Student: The chemical problem here is a mixed surface. The target, a bacterial anti-sigma factor antagonist, offers helices rich in leucine, valine, phenylalanine and a tryptophan, but serines and acidic residues sit among them. A binder has to bury grease without stranding those polar groups. The binder is a nanobody, numbered straight along its chain.
Target sequence: MGAILNTTAFVSDKVQTNGDISVIKVKGYLDATTSEELDSKIDEMLKAKHFNIIVDLHEVEYVSSMGWGVFLSKIRDVRMNDGDLKLARMQPDVYEVYRVLEFELFLKSYDTLAEAIAGFSRNGHAIS
Starting nanobody: QVQLVESGGGLVQAGGSLRLSCAASGSTSSIFMMGWYRQAPGKQRDFLAVILGEDIPMYADSVKGRFTISRDNAKNTAYLQMNSLKVEDTAVYYCAAVVLYRGVEKYWGQGTQVTVSS

This is the structural model for those sequences.
Amino acid sequence: MGAILNTTAFVSDKVQTNGDISVIKVKGYLDATTSEELDSKIDEMLKAKHFNIIVDLHEVEYVSSMGWGVFLSKIRDVRMNDGDLKLARMQPDVYEVYRVLEFELFLKSYDTLAEAIAGFSRNGHAIS
Amino acid sequence: QVQLVESGGGLVQAGGSLRLSCAASGSTSSIFMMGWYRQAPGKQRDFLAVILGEDIPMYADSVKGRFTISRDNAKNTAYLQMNSLKVEDTAVYYCAAVVLYRGVEKYWGQGTQVTVSS
Repeated sequence: MGAILNTTAFVSDKVQTNGDISVIKVKGYLDATTSEELDSKIDEMLKAKHFNIIVDLHEVEYVSSMGWGVFLSKIRDVRMNDGDLKLARMQPDVYEVYRVLEFELFLKSYDTLAEAIAGFSRNGHAIS
Repeated sequence: QVQLVESGGGLVQAGGSLRLSCAASGSTSSIFMMGWYRQAPGKQRDFLAVILGEDIPMYADSVKGRFTISRDNAKNTAYLQMNSLKVEDTAVYYCAAVVLYRGVEKYWGQGTQVTVSS
């Protein structure tokens, strides 16, 4: 049960950002193998100067420790480039892990893609 | 069903070091991550560090650079190396483990006292 990764980049005419906003849609299980795929995908996006990243977890049933590690390791690089890595639409079981592990100290999460996109406003507040 | 036992606490002078251990027993194959917290008298329990798997540590800003978390999965044991200790580090230190089995369960040890004297 591997994850399926789809990436869509776009420019929002309602939010001013440093570059396009990219959405990575993940499906299924974010296990050791698919976490390596996600890690590589984010690296490709950073090389292409896409620093405004939303990971859409709507169809993700499980995130392994490696999967969380990808988010936590990449956010520093993204933020050093005046961007952010945001999580969106976590299913209840995944969100419970996020909450219990207190990952809100490190990663922003949103209930909807619209809210995540709005979170890139230059006048909005970012955590760290 | 996970049980956690902390050890390695004690009295230490400011500037000194201590290494805490947290041994996990029971149904340990389900442990997703292990971490360390502390609670000073009259204060809320504070997050210090967590390690996911064997090699993905995260730290609270207050201890970054001074504390190091590690984990030996073969022994089901997490460690907290604490350097450059300050009187303000005086607290009961708690180990936690998070298990992902038909839900999310968080288990706590009974704590070990660390006292830093000036």

Tutor: One caution first: every structure, gain, loss and tie we discuss is a computed estimate, not a measurement. The starting design is the first incumbent, and each variant is judged against the incumbent of its moment.

Student: Take V104->A, in CDR3. V104 lies against the target's E96, V97 and V100. What does trimming it do?

Tutor: It is predicted to improve binding, so A104 enters the incumbent. The alanine still touches V97 and V100 but gives up E96. Perhaps a smaller nonpolar side chain simply suits this crowded helix face better.

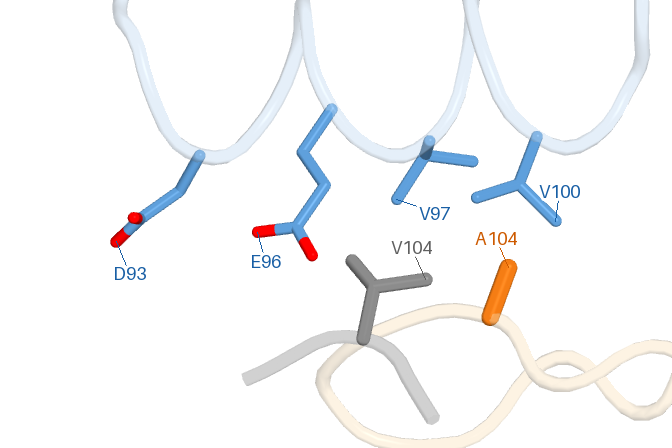
Close-up of V104->A, with the old side chain in gray, the new one in orange and the target's D93, E96, V97 and V100 in blue. The close-ups each come from a single predicted structure, whose polar contacts are dashed; some don't hold up in repeat predictions, and the text doesn't count them.

Student: Next is G53->P in CDR2. G53 has no lasting contact with the target. Does proline help?

Tutor: This variant scores below the incumbent, which stays as it is. P53 only grazes the target's S65. The contacts don't explain the drop.

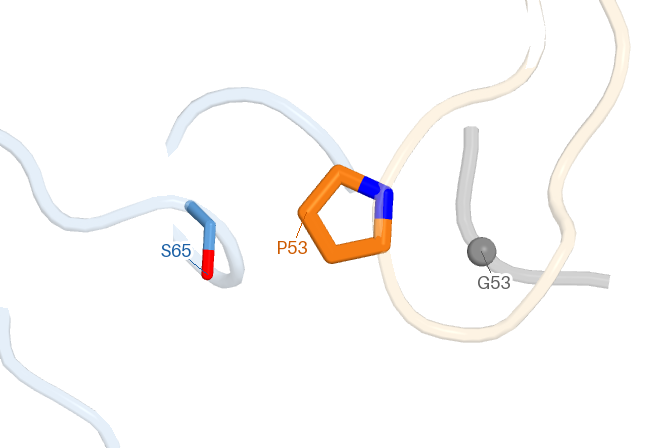
Close-up of G53->P beside the target's S65.

Student: What about L100->I in CDR3? L100 rests on S65 and V97.

Tutor: Predicted affinity hardly moves, and the incumbent keeps L100. The isoleucine is modelled against L101 instead. The two side chains are equal in size and equally greasy, which may be why the exchange comes out even.

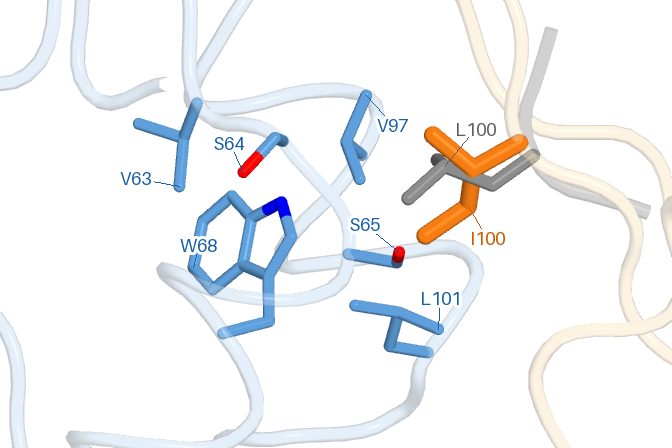
Close-up of L100->I with the target's V63, S64, S65, W68, V97 and L101.

Student: Now a triple, F32->M/Y101->F/K106->S. F32, in CDR1, covers S65, W68 and L101. Y101 touches nothing steadily. K106, like Y101 in CDR3, hydrogen-bonds to the backbone of V100 and forms a salt bridge with E102.

Tutor: It falls far behind in the prediction, and the incumbent stands. The model finds no binding arrangement it trusts, so there are no new contacts to read. Serine cannot replace lysine's positive charge near E102, which may contribute, but three swaps came together and none can be blamed alone.

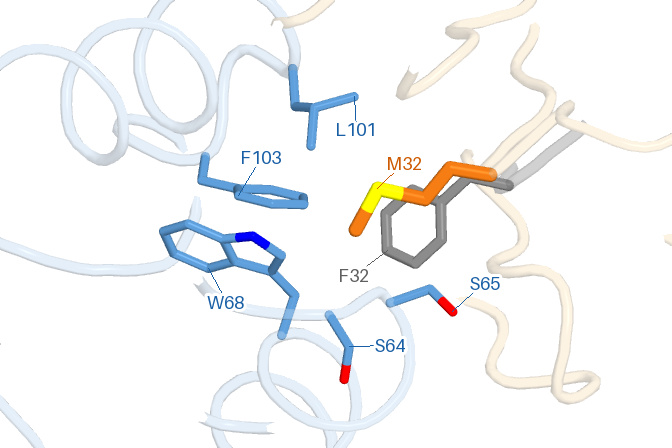
Close-up of F32->M with the target's S64, S65, W68, L101 and F103.

Student: And F32->Y/A104->L/K106->G? F32 and K106 have the contacts I just gave, and A104 sits on V97 and V100.

Tutor: This one is predicted to impair binding severely, so nothing is carried forward. Again no reliable pose emerges. Glycine removes the lysine side chain altogether, a plausible cost, though the tyrosine or the bulkier leucine could be responsible too.

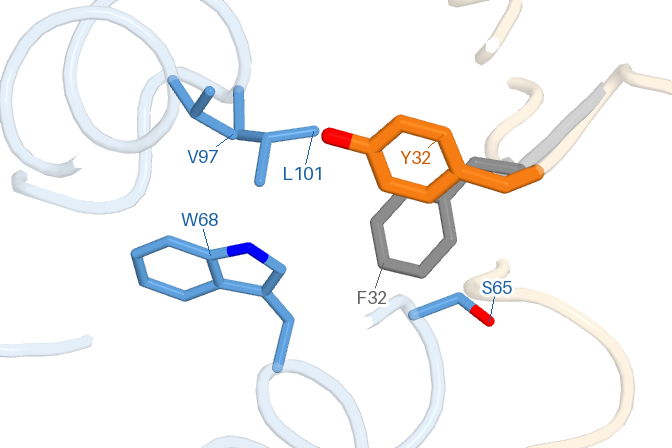
Close-up of F32->Y, the variant laid onto the earlier design's pose, with the target's S65, W68, V97 and L101.

Student: Then M33->I/G103->V/K106->H. M33, in CDR1, touches L101. G103, in CDR3, just brushes V97. K106 again holds V100's backbone and E102.

Tutor: Predicted affinity drops steeply, and the incumbent is unchanged. No dependable interface is modelled. Histidine is often neutral, so it may serve E102 less well than lysine, but the other two swaps leave that unproven.

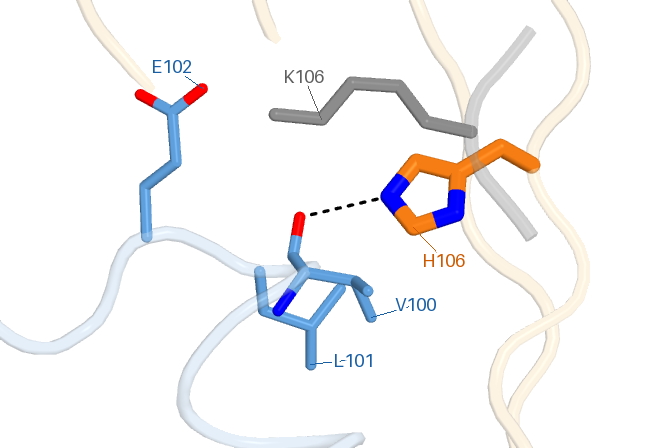
Close-up of K106->H with the target's V100, L101 and E102.

Student: Suppose the positive charge is kept: L100->I/A104->V/K106->R. L100 lies on S65 and V97, A104 on V97 and V100, and K106 makes its usual two polar contacts.

Tutor: Even so, the variant scores far below the incumbent, which remains. The model offers no convincing pose. L100->I was neutral alone, and V104 was workable in the starting design, so suspicion leans toward arginine or the combination. If so, positive charge alone is not enough at 106.

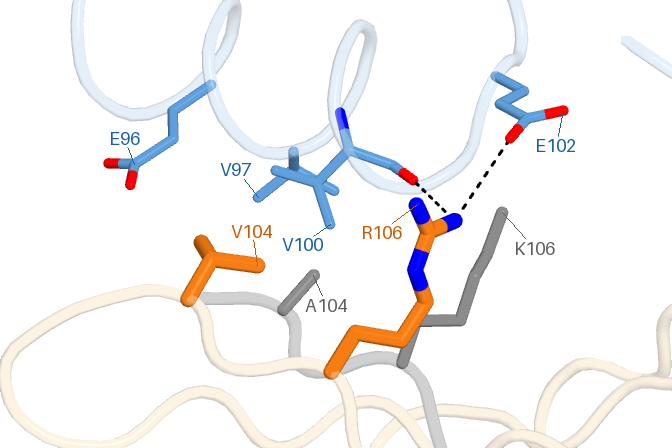
Close-up of A104->V and K106->R with the target's E96, V97, V100 and E102.

Student: L100->T alone, then. It replaces a leucine that covers S65 and V97.

Tutor: It is predicted to destabilize the complex, so L100 stays. T100 makes only slight contact with V97, and the hydrogen bond from the binder's Y37 to E102 disappears as well. Threonine is smaller and more polar, which probably leaves this greasy patch poorly covered.

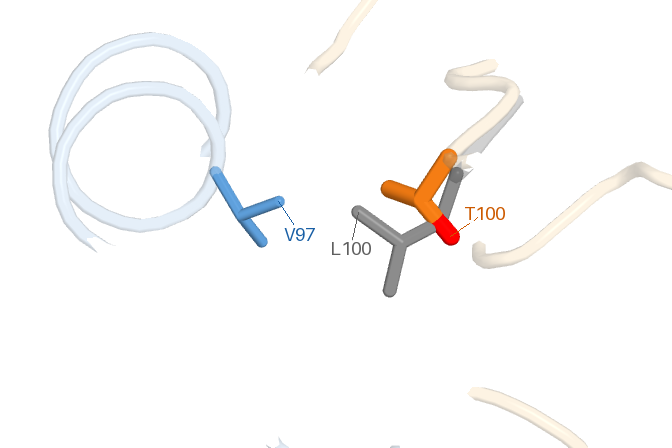
Close-up of L100->T, the old binder laid onto the new pose, with the target's V97.

Student: Now S29->F/M33->S/L100->I. S29, in CDR1, has no steady contact. M33 rests on L101, and L100 on S65 and V97.

Tutor: The variant comes out far ahead in the prediction and becomes the incumbent, with all three swaps. I100 now reaches Y62, S65, V97 and L101, while S33 lightly touches S65 and L101. F29 still contacts nothing. Elsewhere F47 gains E102 and L52 gains F103, though F32 loses S65 and L101. L100->I did nothing alone, so the gain must involve the other swaps or the combination. The contacts can't say which.

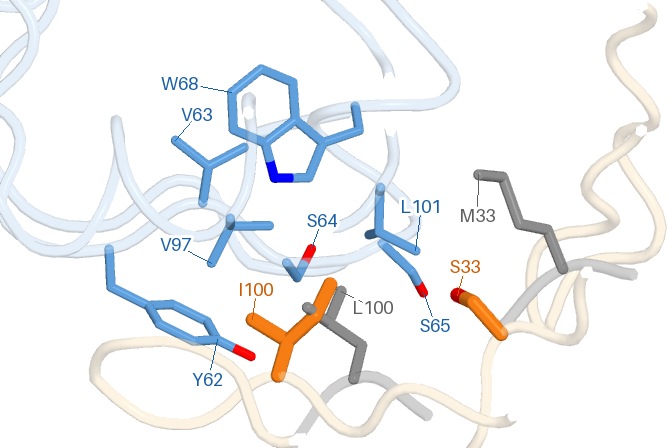
Close-up of L100->I and M33->S with the target's Y62, V63, S64, S65, W68, V97 and L101.

Student: Moving to CDR2: L52->K/G53->S/E54->G. L52 packs against F103, G53 brushes S65, and E54 hydrogen-bonds to S65 and lies on M66.

Tutor: Predicted affinity collapses, and the incumbent holds. No trustworthy pose is left. Lysine puts a charge where leucine met an aromatic ring, and glycine cannot make E54's side-chain hydrogen bond. Either could matter, but they aren't separated.

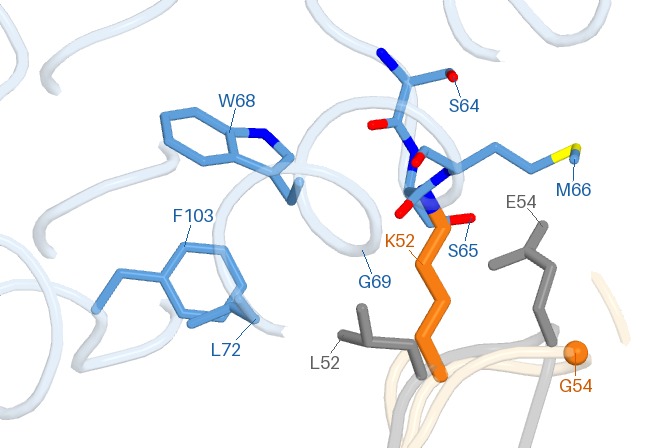
Close-up of L52->K and E54->G, the variant laid onto the earlier design's pose, with the target's S64, S65, M66, W68, G69, L72 and F103.

Student: Another CDR2 triple is G53->R/I56->P/Y59->K. G53 brushes S65, I56 sits on G69, and Y59 lightly touches F106.

Tutor: This is predicted to destabilize the complex strongly, so none of it is kept. The model can't place the binder with confidence. Two added positive charges and a rigid proline are all possible causes, and nothing here tells them apart.

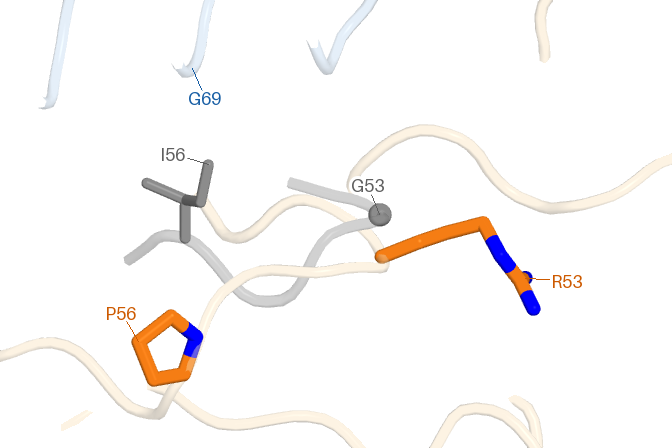
Close-up of I56->P and G53->R, the variant laid onto the earlier design's pose, with the target's G69.

Student: What if I100 goes back to leucine, I100->L? The isoleucine touches Y62, S65, V97 and L101.

Tutor: The reversal lands behind the incumbent in the prediction, and I100 stays. L100 keeps S65, V97 and L101 but loses Y62. With size and greasiness matched, the difference probably lies in side-chain shape. The same pair tied earlier, so the preference seems to depend on the surrounding sequence.

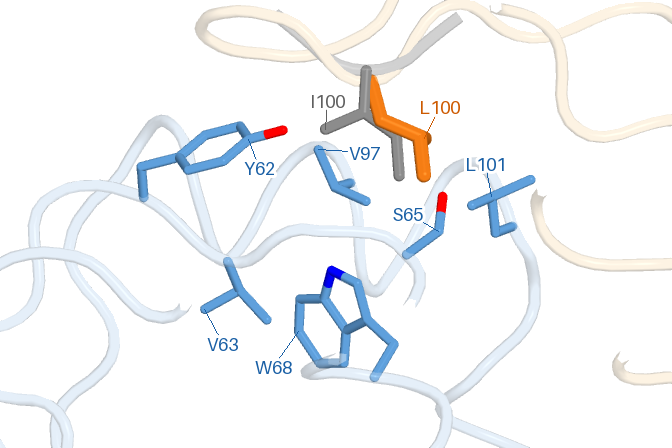
Close-up of I100->L with the target's Y62, V63, S65, W68, V97 and L101.

Student: Proline returns in G53->P/D55->G/Y101->G. G53 brushes S65, D55 in CDR2 contacts nothing steadily, and Y101 grazes Y62.

Tutor: Here the variant is predicted to improve binding, and all three swaps join the incumbent. P53 now rests firmly on S65, G55 makes no steady contact, and G101 still grazes Y62. S33 gains L101, and the backbone of A104 gains a hydrogen bond to E96. P53 fell short alone in an earlier background, so it can't be given the credit here.

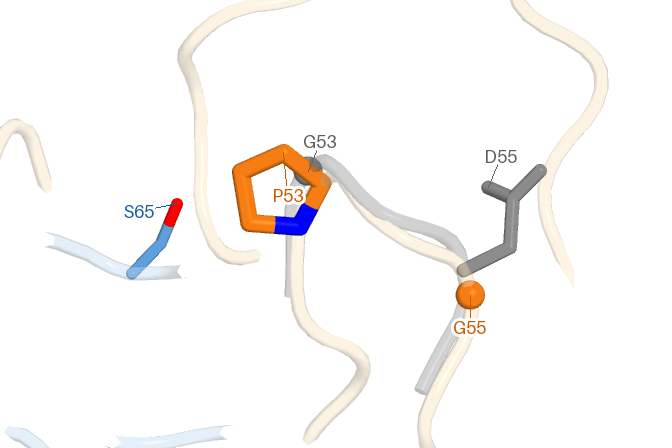
Close-up of G53->P and D55->G with the target's S65.

Student: Next, L52->K/Y59->N/R102->H. L52 covers W68 and F103, Y59 lightly touches F106, and R102, in CDR3, hydrogen-bonds to Y29.

Tutor: It scores far below the incumbent, which is unchanged. Once more there is no pose to rely on. A charged lysine facing W68 and F103 is a reasonable suspect, but the other two swaps could share the blame.

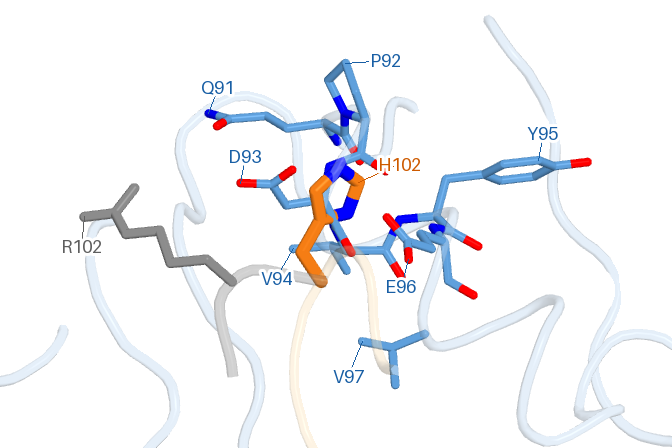
Close-up of R102->H, the variant laid onto the earlier design's pose, with the target's Q91, P92, D93, V94, Y95, E96 and V97.

Student: Y59->L by itself? Y59 only grazes F106.

Tutor: The prediction sees no meaningful difference, and Y59 stays. L59 grazes F106 just as lightly. With so little contact either way, the side chain probably counts for little here.

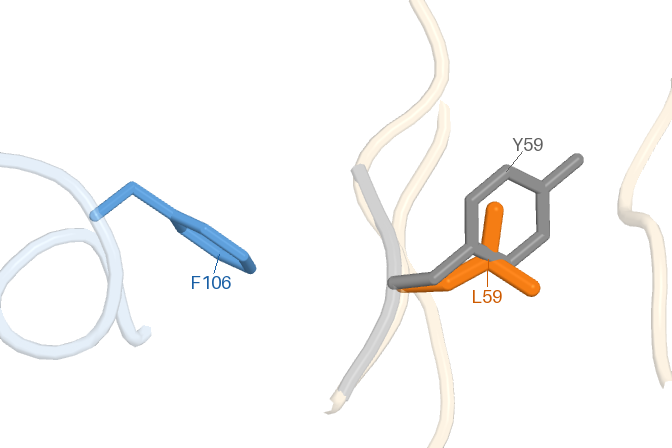
Close-up of Y59->L with the target's F106.

Student: And P53->D/E54->Q/G101->D? P53 rests on S65, E54 hydrogen-bonds to S65 and touches S65 and M66, and G101 grazes Y62.

Tutor: Predicted affinity falls, so the incumbent stands. D53 hydrogen-bonds to S65, and Q54 bonds to S65's backbone while still touching S65 and M66. D101 has no steady contact. Meanwhile S33 loses L101, R102 loses its hydrogen bond to Y29, and A104's backbone loses E96. The new polar contacts probably don't repay those losses, though no single swap can be blamed.

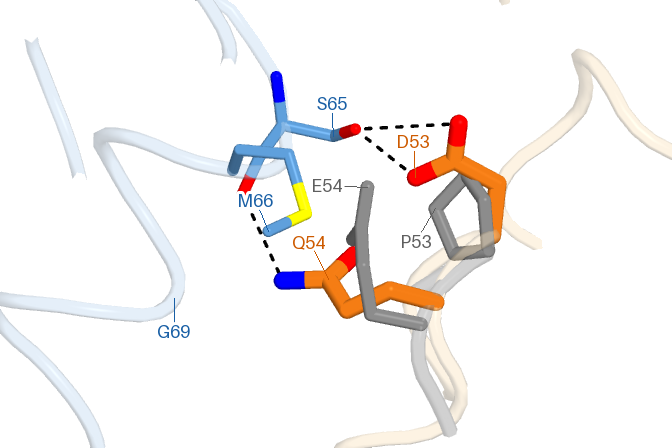
Close-up of E54->Q and P53->D with the target's S65, M66 and G69.

Student: So which design is the overall best?

Tutor: The incumbent from G53->P/D55->G/Y101->G. It also carries V104->A and S29->F/M33->S/L100->I, and it is predicted to bind far better than the starting design.
Final nanobody: QVQLVESGGGLVQAGGSLRLSCAASGSTFSIFSMGWYRQAPGKQRDFLAVILPEGIPMYADSVKGRFTISRDNAKNTAYLQMNSLKVEDTAVYYCAAVVIGRGAEKYWGQGTQVTVSS

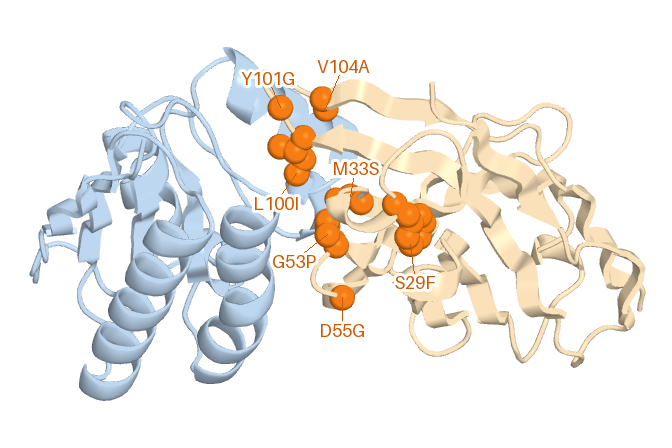
The whole final complex, target in pale blue and binder in pale orange, with the side chains that differ from the start as orange spheres.

Student: What does this target want from a binder?

Tutor: The predictions favor greasy side chains over its greasy helices. At 100, isoleucine or leucine covers S65, V97 and L101, with isoleucine preferred in the later background and threonine too weak. At 104, a small alanine against V97 and V100 beats valine. L52, on W68 and F103, is best left nonpolar: both variants with lysine there fail badly, though always alongside other swaps. F47, I56, M58 and V98 extend the greasy contact.

Polar partners belong at the edges: E54 with S65, Y37 with E102, R102 with Y29, and K106 with V100's backbone. Keep K106 in particular. Serine, glycine, histidine and arginine all appear there only in variants that fail badly, though never alone. Position 59 tolerates tyrosine or leucine, while position 53 depends on its surroundings, since proline loses alone and wins in company. Above all, avoid putting charge against the greasy patch or changing several contact residues at once.